Client: A leucine on one of the target's helices sits right against the first helix of my minibinder. The target is a DUF1997 domain-containing protein, and I want to understand what it asks of a binder.

Target sequence: MSDFPHKQFNGKLYKFEHLAPMRMKVPLNALGTNIIDMHVTFGCHCFTEQFDDTRHRTQHRYSYQGELRAFNVLRYECSLQLPTVMQSMLKGVIYNAEESYTYAAHVTLPLLQGSPIYSVFFGLEKDRVAKVPAVRMFVKSAYLKPLVAKTNAQSWRFVSLAGQIAGVFPPKEKKPRPTKKKKKAP

Starting design: ETRAQRVLKALADNAAGMSNEEFEAILRAVSPKPLTPRRRRQIRRALKRYRPVKAEVERLGGGASPALRRRHERAQLALGRLLVHIYQ

Modelled complex:
């Protein structure tokens, strides 16, 4: 069960059970003999955008944990595929995002063909409560972001970074220090 | 209605908050077919009809007449059907 209250919008009821916390196994090697656990949770930015008085009305309001956002049907419809997207991210490359302590993955939505313009922004940290090597992922936001220019941002194979954070792989050389930033989420 | 169709309709709905260039970039990225000059013209014409009606419905809110709401629904459906047709 997700903790997100249902949203009534334009005569439709939108539910968020697909964004309930999920647990995954992350194979770190091709043979699947080195596996860590991953606990995934989702934020409401996966189906909301920044509230904008010039574009949004009362019907768009979505308040969650003291934050007021605007419900966005396109983000919602894409988010229905997020559990499937989580699986495909395990095989891919991820990048540093501009926001501190945030990574980005760019994927193709499973039910559409084309370029990987579904961008998933997330934090990743060691799960210190688990009795086995594990990580926690918080999916901060996810939305279609066209024309993502190739960047020189640092990148990793997802499993390489996850293994480092879980403490299974040794750390790489010192990386650029992230800076604390105050940014309004898109 | 398929999940792909729901996403395409939601993209059409979201078009009012996008430039033509941004909207077309998303369509080009997710389309199995090239976005030909003829299809680009069809899309831009549909957007030109849709955006003003959507803006007026949003401005009037509860005060929008039933006739205006029907025009909005019709324009929205026309754009949505065009996108679904392009993705066949």
């Amino acid at each position: 069960m997700s903790d997100f209250p249902h949203k009534q919008f334009n005569g439709k009821l939108y539910k968020f059970e697909h964004l309930a916390p999920m647990r995954m196994k992350v194979p770190l090697n091709a043979l699947g003999t080195n596996i860590i656990d991953m606990h995934v949770t989702f934020g409401c930015h996966c189906f909301t955008e920044q509230f904008d008085d010039t574009r949004h009305r009362t019907q768009h309001r979505y308040s969650y944990q003291g934050e007021l956002r605007a419900f966005n049907v396109l983000r919602y419809e894409c988010s229905l595929q997020l559990p499937t997207v989580m699986q495909s991210m395990l095989k891919g490359v991820i990048y540093n995002a501009e926001e501190s302590y945030t990574y980005a993955a760019h994927v193709t939505l499973p039910l559409l063909q084309g370029s990987p313009i579904y961008s998933v922004f997330f934090g990743l940290e060691k799960d210190r409560v688990a009795k086995v090597p594990a990580v926690r992922m918080f999916v901060k936001s996810a939305y279609l972001k066209p024309l993502v220019a190739k960047t020189n941002a640092q990148s990793w194979r997802f499993v390489s970074l996850a293994g480092q954070i879980a403490g299974v792989f040794p750390p790489k050389e010192k990386k650029p220090r992230p800076t604390k930033k105050k940014k309004k989420a898109p | 209605e398929t999940r792909a169709q729901r996403v395409l309709k939601a993209l059409a709905d979201n078009a009012a908050g996008m430039s033509n260039e941004e909207f077309e970039a998303i369509l080009r990225a997710v389309s199995p077919k090239p976005l030909t000059p003829r299809r680009r013209r069809q899309i831009r014409r549909a957007l030109k009809r849709y955006r003003p009606v959507k803006a007026e419905v949003e401005r009037l809110g509860g005060g929008a007449s039933p006739a205006l709401r029907r025009r909005h629904e019709r324009a929205q459906l026309a754009l949505g059907r065009l996108l679904v047709h392009i993705y066949q």

Consultant: The structures and binding changes here are computer predictions, not lab measurements. That leucine is the target's Leu74, which meets binder residues Ala10, Leu11 and Asn14. The same binder helix reaches the target's Glu77, Leu111 and Leu112, while the second helix rests on its Ile117 and Pro146.

Client: The first round changes the binder's arginine 6 to tryptophan, in helix 1. The arginine lies against the target's Glu77 and forms a salt bridge with it, though it is also near the positive Lys12. What happens?

Consultant: The variant is predicted to bind far more weakly than the start, so Arg6 stays. With tryptophan, the binder cannot be placed reliably on the target. The salt bridge probably matters more than any repulsion from Lys12, and a bulky neutral ring cannot replace it.

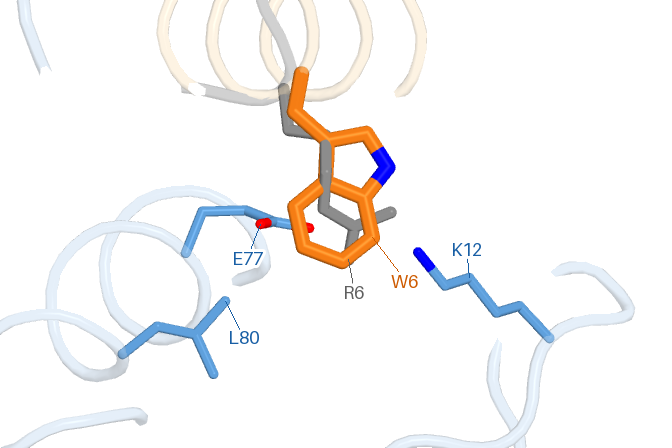
Arginine 6 to tryptophan, with the old side chain in gray, the new one in orange, and target residues Lys12, Glu77 and Leu80 in blue. Dashes in these pictures mark polar contacts in a single prediction; some don't hold up in repeat predictions, and the text doesn't count them.

Client: What about asparagine 14 to glutamate? This helix 1 asparagine hydrogen bonds to the target's Asn72 and touches Leu74.

Consultant: That scores above the start and becomes the best design so far. Glutamate keeps both contacts, despite approaching the target's negative Glu49, and the binder shifts. Its Ala4, Val84 and Tyr87 gain contacts with the target's Leu111, Pro116 and Leu144, respectively. Meanwhile, binder Ile26 leaves target Pro146, and binder Ala29 loses target Ile117 and a backbone hydrogen bond to Ser115. The longer side chain may allow this new seating.

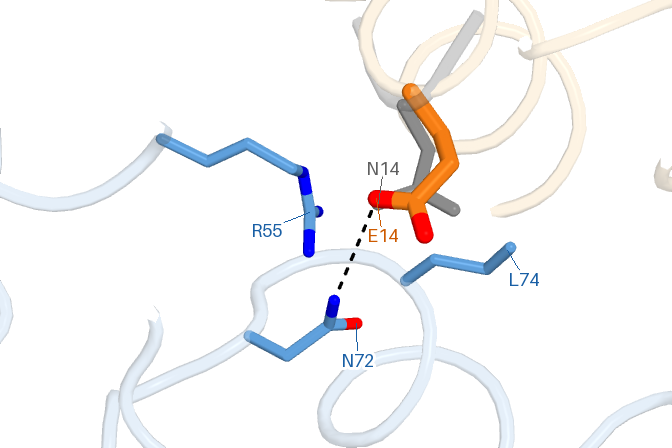
Asparagine 14 to glutamate, with target residues Arg55, Asn72 and Leu74.

Client: Next is tyrosine 87 to tryptophan, in helix 4. The tyrosine nestles against the target's Leu144 and Pro146, and shares a backbone hydrogen bond with Ile117.

Consultant: Predicted binding is weaker, so tyrosine is kept. Tryptophan trades those contacts for the target's Pro116, which binder Val84 stops touching. The larger ring seems not to fit where tyrosine sits.

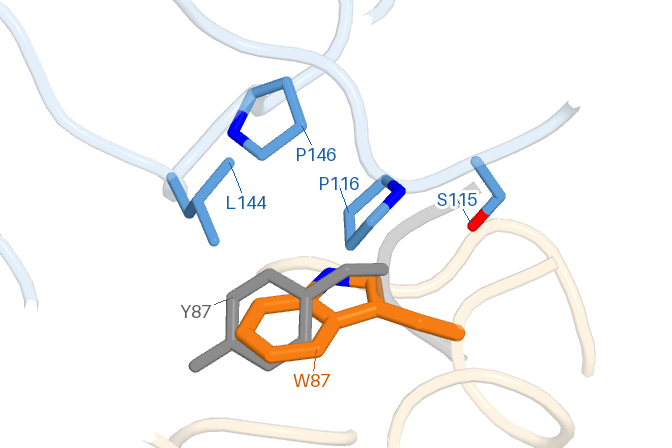
Tyrosine 87 to tryptophan, with target residues Ser115, Pro116, Leu144 and Pro146.

Client: And proline 52 to alanine? It is in helix 3, with no lasting contact with the target.

Consultant: This design is predicted to bind far more tightly, and the change carries forward. Alanine has no stable target contact either, although binder Tyr87 now also meets the target's Lys145. Proline lacks the backbone hydrogen that helices use for bonding, so replacing it plausibly steadies the fold that presents the interface.

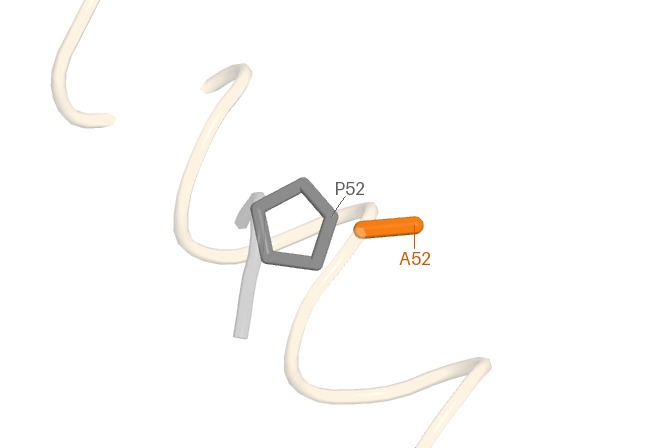
Proline 52 to alanine, with no target residue near enough to draw.

Client: Histidine 72 to lysine is in the binder's helix 4, where the histidine has no regular partner on the target.

Consultant: It scores about level with the best design so far, and histidine stays. Lysine finds no partner either, which probably explains the indifference.

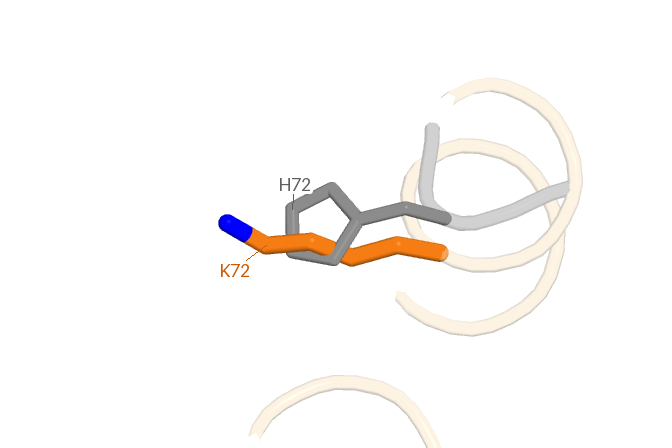
Histidine 72 to lysine, with the target too distant to show.

Client: Back in helix 1, how does valine 7 to phenylalanine fare? The valine sits against the target's Glu77 and Leu112.

Consultant: It scores below the best design so far and is dropped. The ring keeps Leu112, leaves Glu77, and reaches the target's Leu74, Cys78, Pro116 and Leu144. However, binder Arg3 loses target Leu111, and binder Val84 loses Pro116. The extra bulk may prop the surfaces apart, so touching more residues need not mean fitting better.

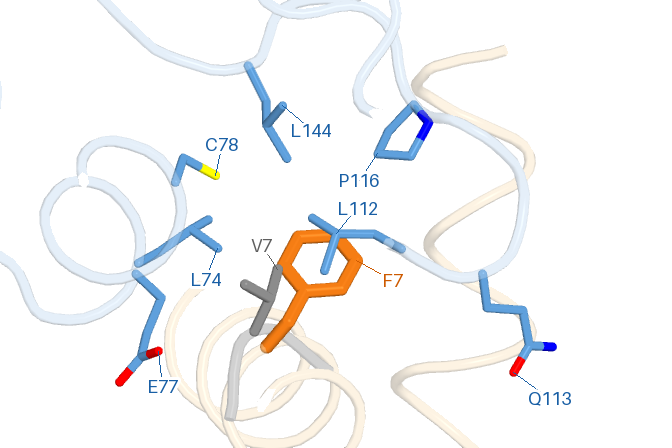
Valine 7 to phenylalanine, with target residues including Leu74, Glu77, Cys78, Leu112, Pro116 and Leu144.

Client: What does glutamate 14 to glutamine do? In the current model, the glutamate's only notable feature is its closeness to the target's like-charged Glu49.

Consultant: Predicted binding is essentially unchanged, so glutamate remains. Glutamine only grazes the target's Asn72 and Leu74. Since a neutral side chain of similar length does as well, the negative charge appears unnecessary.

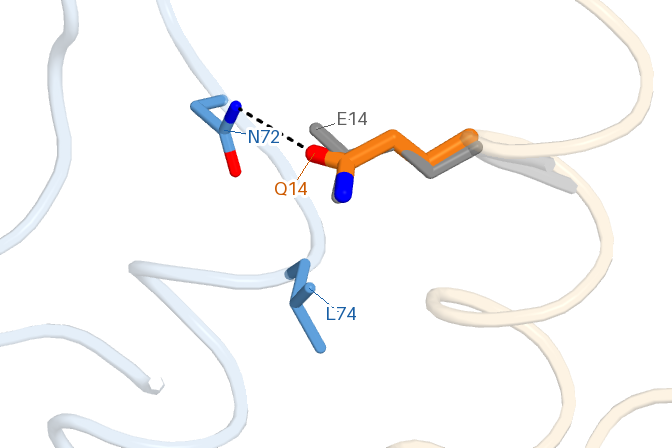
Glutamate 14 to glutamine, with target residues Asn72 and Leu74.

Client: Then comes alanine 29 to serine, in helix 2. The alanine just brushes the target's Leu147.

Consultant: The two score about the same, and alanine is retained. Serine makes only glancing contact with the target's Pro146 and Leu147, so its hydroxyl seems to have little to offer here.

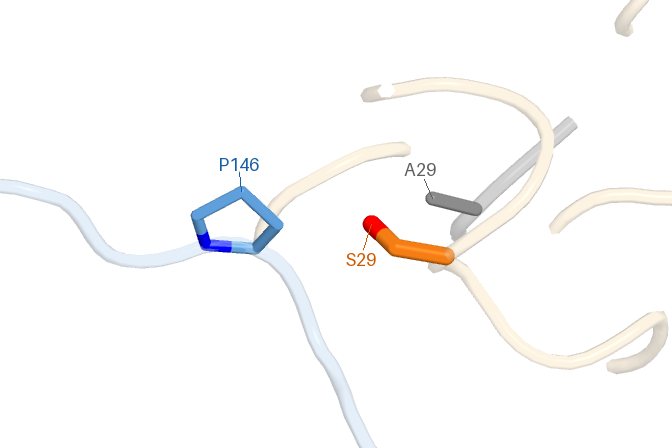
Alanine 29 to serine, with target residue Pro146.

Client: How about leucine 11 to tyrosine? That helix 1 leucine presses against the target's Leu74.

Consultant: The design is predicted to bind much more weakly, and Leu11 stays. No trustworthy bound arrangement emerges, so the new contacts are unknown. Leucine against leucine is a good nonpolar match, and a longer, rigid ring with a polar tip probably cannot be accommodated.

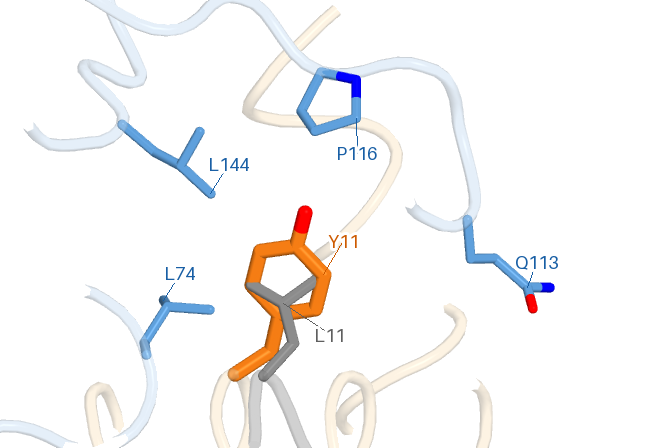
Leucine 11 to tyrosine, with target residues Leu74, Gln113, Pro116 and Leu144.

Client: The next round takes alanine 15 to tyrosine, also in helix 1. The alanine makes no consistent contact with the target.

Consultant: This one is predicted to bind more tightly and becomes the best design so far. Tyrosine does not settle on the target either, and binder Val84 loses a contact with target Gly114. The contacts do not explain the gain.

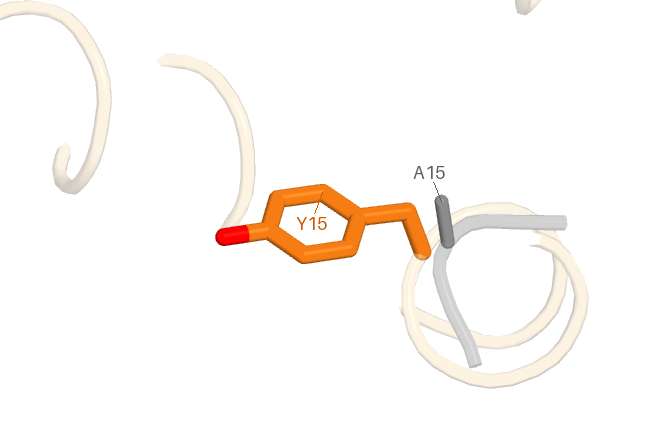
Alanine 15 to tyrosine, with no target residue within drawing range.

Client: What of arginine 3 to proline? The arginine, near the beginning of helix 1, leans on the target's Leu111.

Consultant: There is no real difference in predicted binding, so arginine stays. Proline touches Leu111 too, suggesting that this contact needs no charge. Proline is also generally tolerated better in a helix's first turn than farther along.

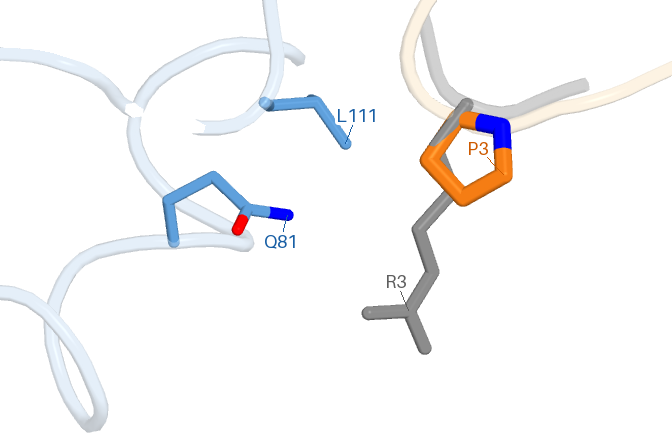
Arginine 3 to proline, with target residues Gln81 and Leu111.

Client: And lysine 33 to arginine? The lysine is in a binder loop and has no firm hold on the target.

Consultant: It scores on a par with the best design so far and is not adopted. Arginine keeps the positive charge and likewise finds no lasting contact, so the target presumably sees little difference.

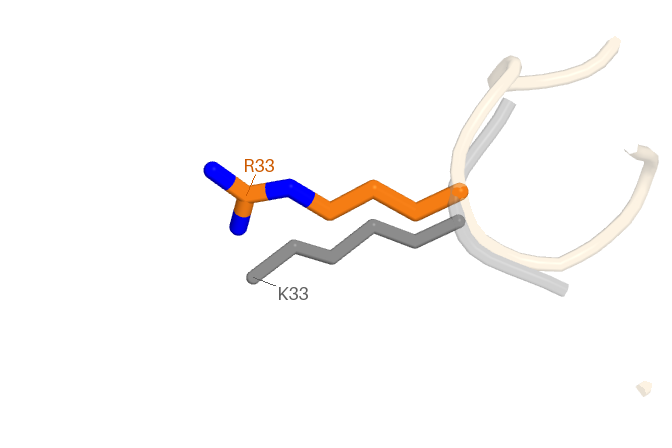
Lysine 33 to arginine, with no target residue close enough to appear.

Client: In helix 4 there is isoleucine 86 to valine. The isoleucine rests on the target's Pro146, and its backbone hydrogen bonds to that of Leu147.

Consultant: The prediction hardly moves, and isoleucine is kept. Valine still meets Pro146, though the backbone bond drops out. A smaller branched, nonpolar side chain apparently serves about as well.

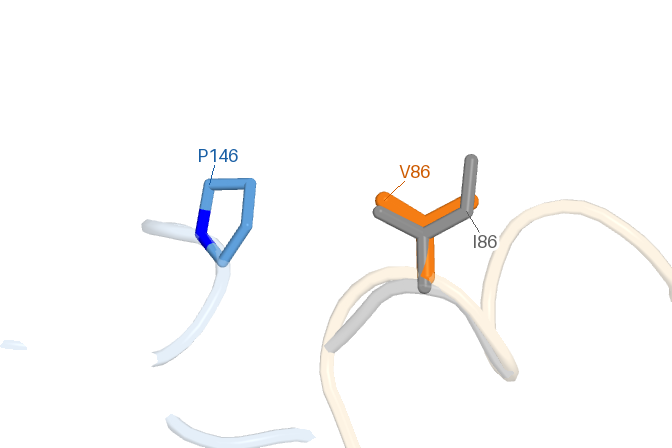
Isoleucine 86 to valine, with target residue Pro146.

Client: What happens with glutamate 14 to isoleucine? In the best design so far, the glutamate hydrogen bonds to the target's Asn72, touches Leu74 and lies near Glu49.

Consultant: It scores far below that design, so glutamate stays. Isoleucine scarcely reaches Asn72 or Leu74, and binder Tyr87 comes away from the target's Pro116 and Pro146. Glutamine also has only faint contacts here without a penalty, so their loss is not the whole story. The position likely prefers a long, flexible, polar side chain to a branched, nonpolar one.

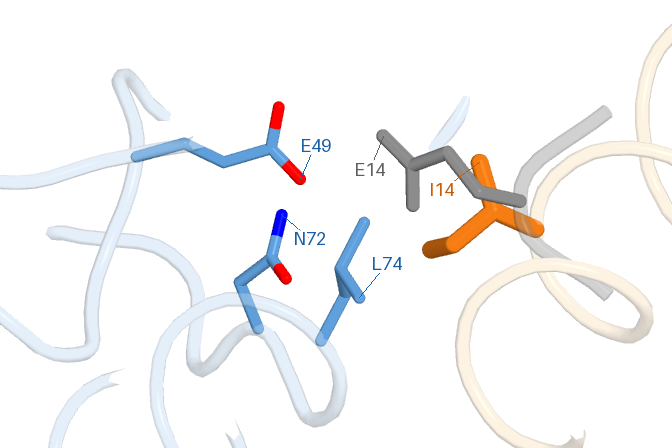
Glutamate 14 to isoleucine, with target residues Glu49, Asn72 and Leu74.

Client: How does valine 84 to phenylalanine do? This helix 4 valine lies on the target's Pro116.

Consultant: It is predicted to bind more weakly and is set aside. Phenylalanine keeps Pro116 and adds the target's Leu112 and Ser115. Binder Val7 loses Leu112 while binder Ala4 picks it up, suggesting that the ring crowds a patch already occupied by helix 1.

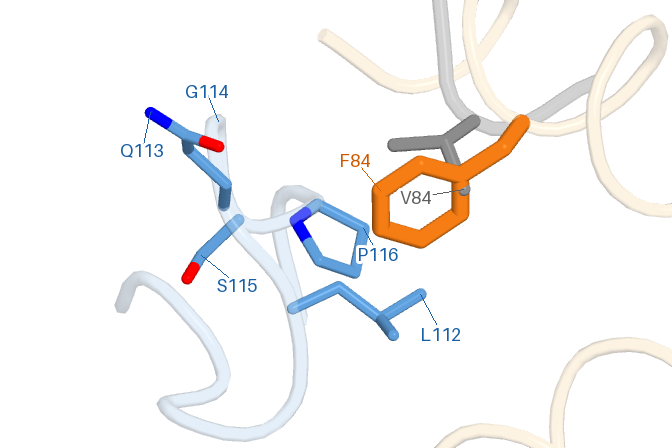
Valine 84 to phenylalanine, with target residues Leu112, Gln113, Gly114, Ser115 and Pro116.

Client: Which design comes out best overall?

Consultant: The one combining asparagine 14 to glutamate, proline 52 to alanine and alanine 15 to tyrosine. It is predicted to bind far more tightly than the start, with a confidently modelled interface.

Final design: ETRAQRVLKALADEYAGMSNEEFEAILRAVSPKPLTPRRRRQIRRALKRYRAVKAEVERLGGGASPALRRRHERAQLALGRLLVHIYQ

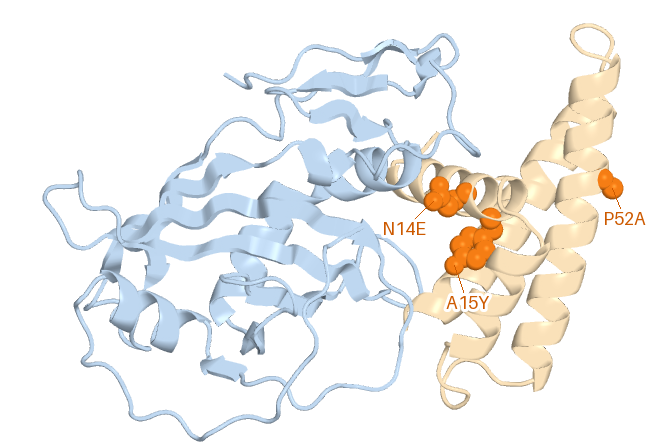
The whole final complex, with the target in pale blue, the binder in pale orange, and side chains that differ from the start as orange spheres.

Client: So what does this target want from a binder?

Consultant: The predictions favor a first helix fitted closely to the target's Leu74, Glu77 and Leu112. On the binder, that means arginine at 6 for the salt bridge, a compact nonpolar residue at 7, leucine at 11, and a long polar residue, glutamate or glutamine, at 14.

In helix 4, they favor valine at 84, isoleucine or valine at 86, and tyrosine at 87, together covering the target's Pro116 and its stretch from Leu144 to Pro146. Backbone hydrogen bonds join binder Ser31 and Ile86 to target Leu147, and binder Tyr87 to target Ile117.

Away from the interface, they prefer alanine to proline at binder position 52, and tyrosine to alanine at 15. Within it, they argue against isoleucine at 14 and against swapping in larger aromatic side chains at 6, 7, 11, 84 or 87.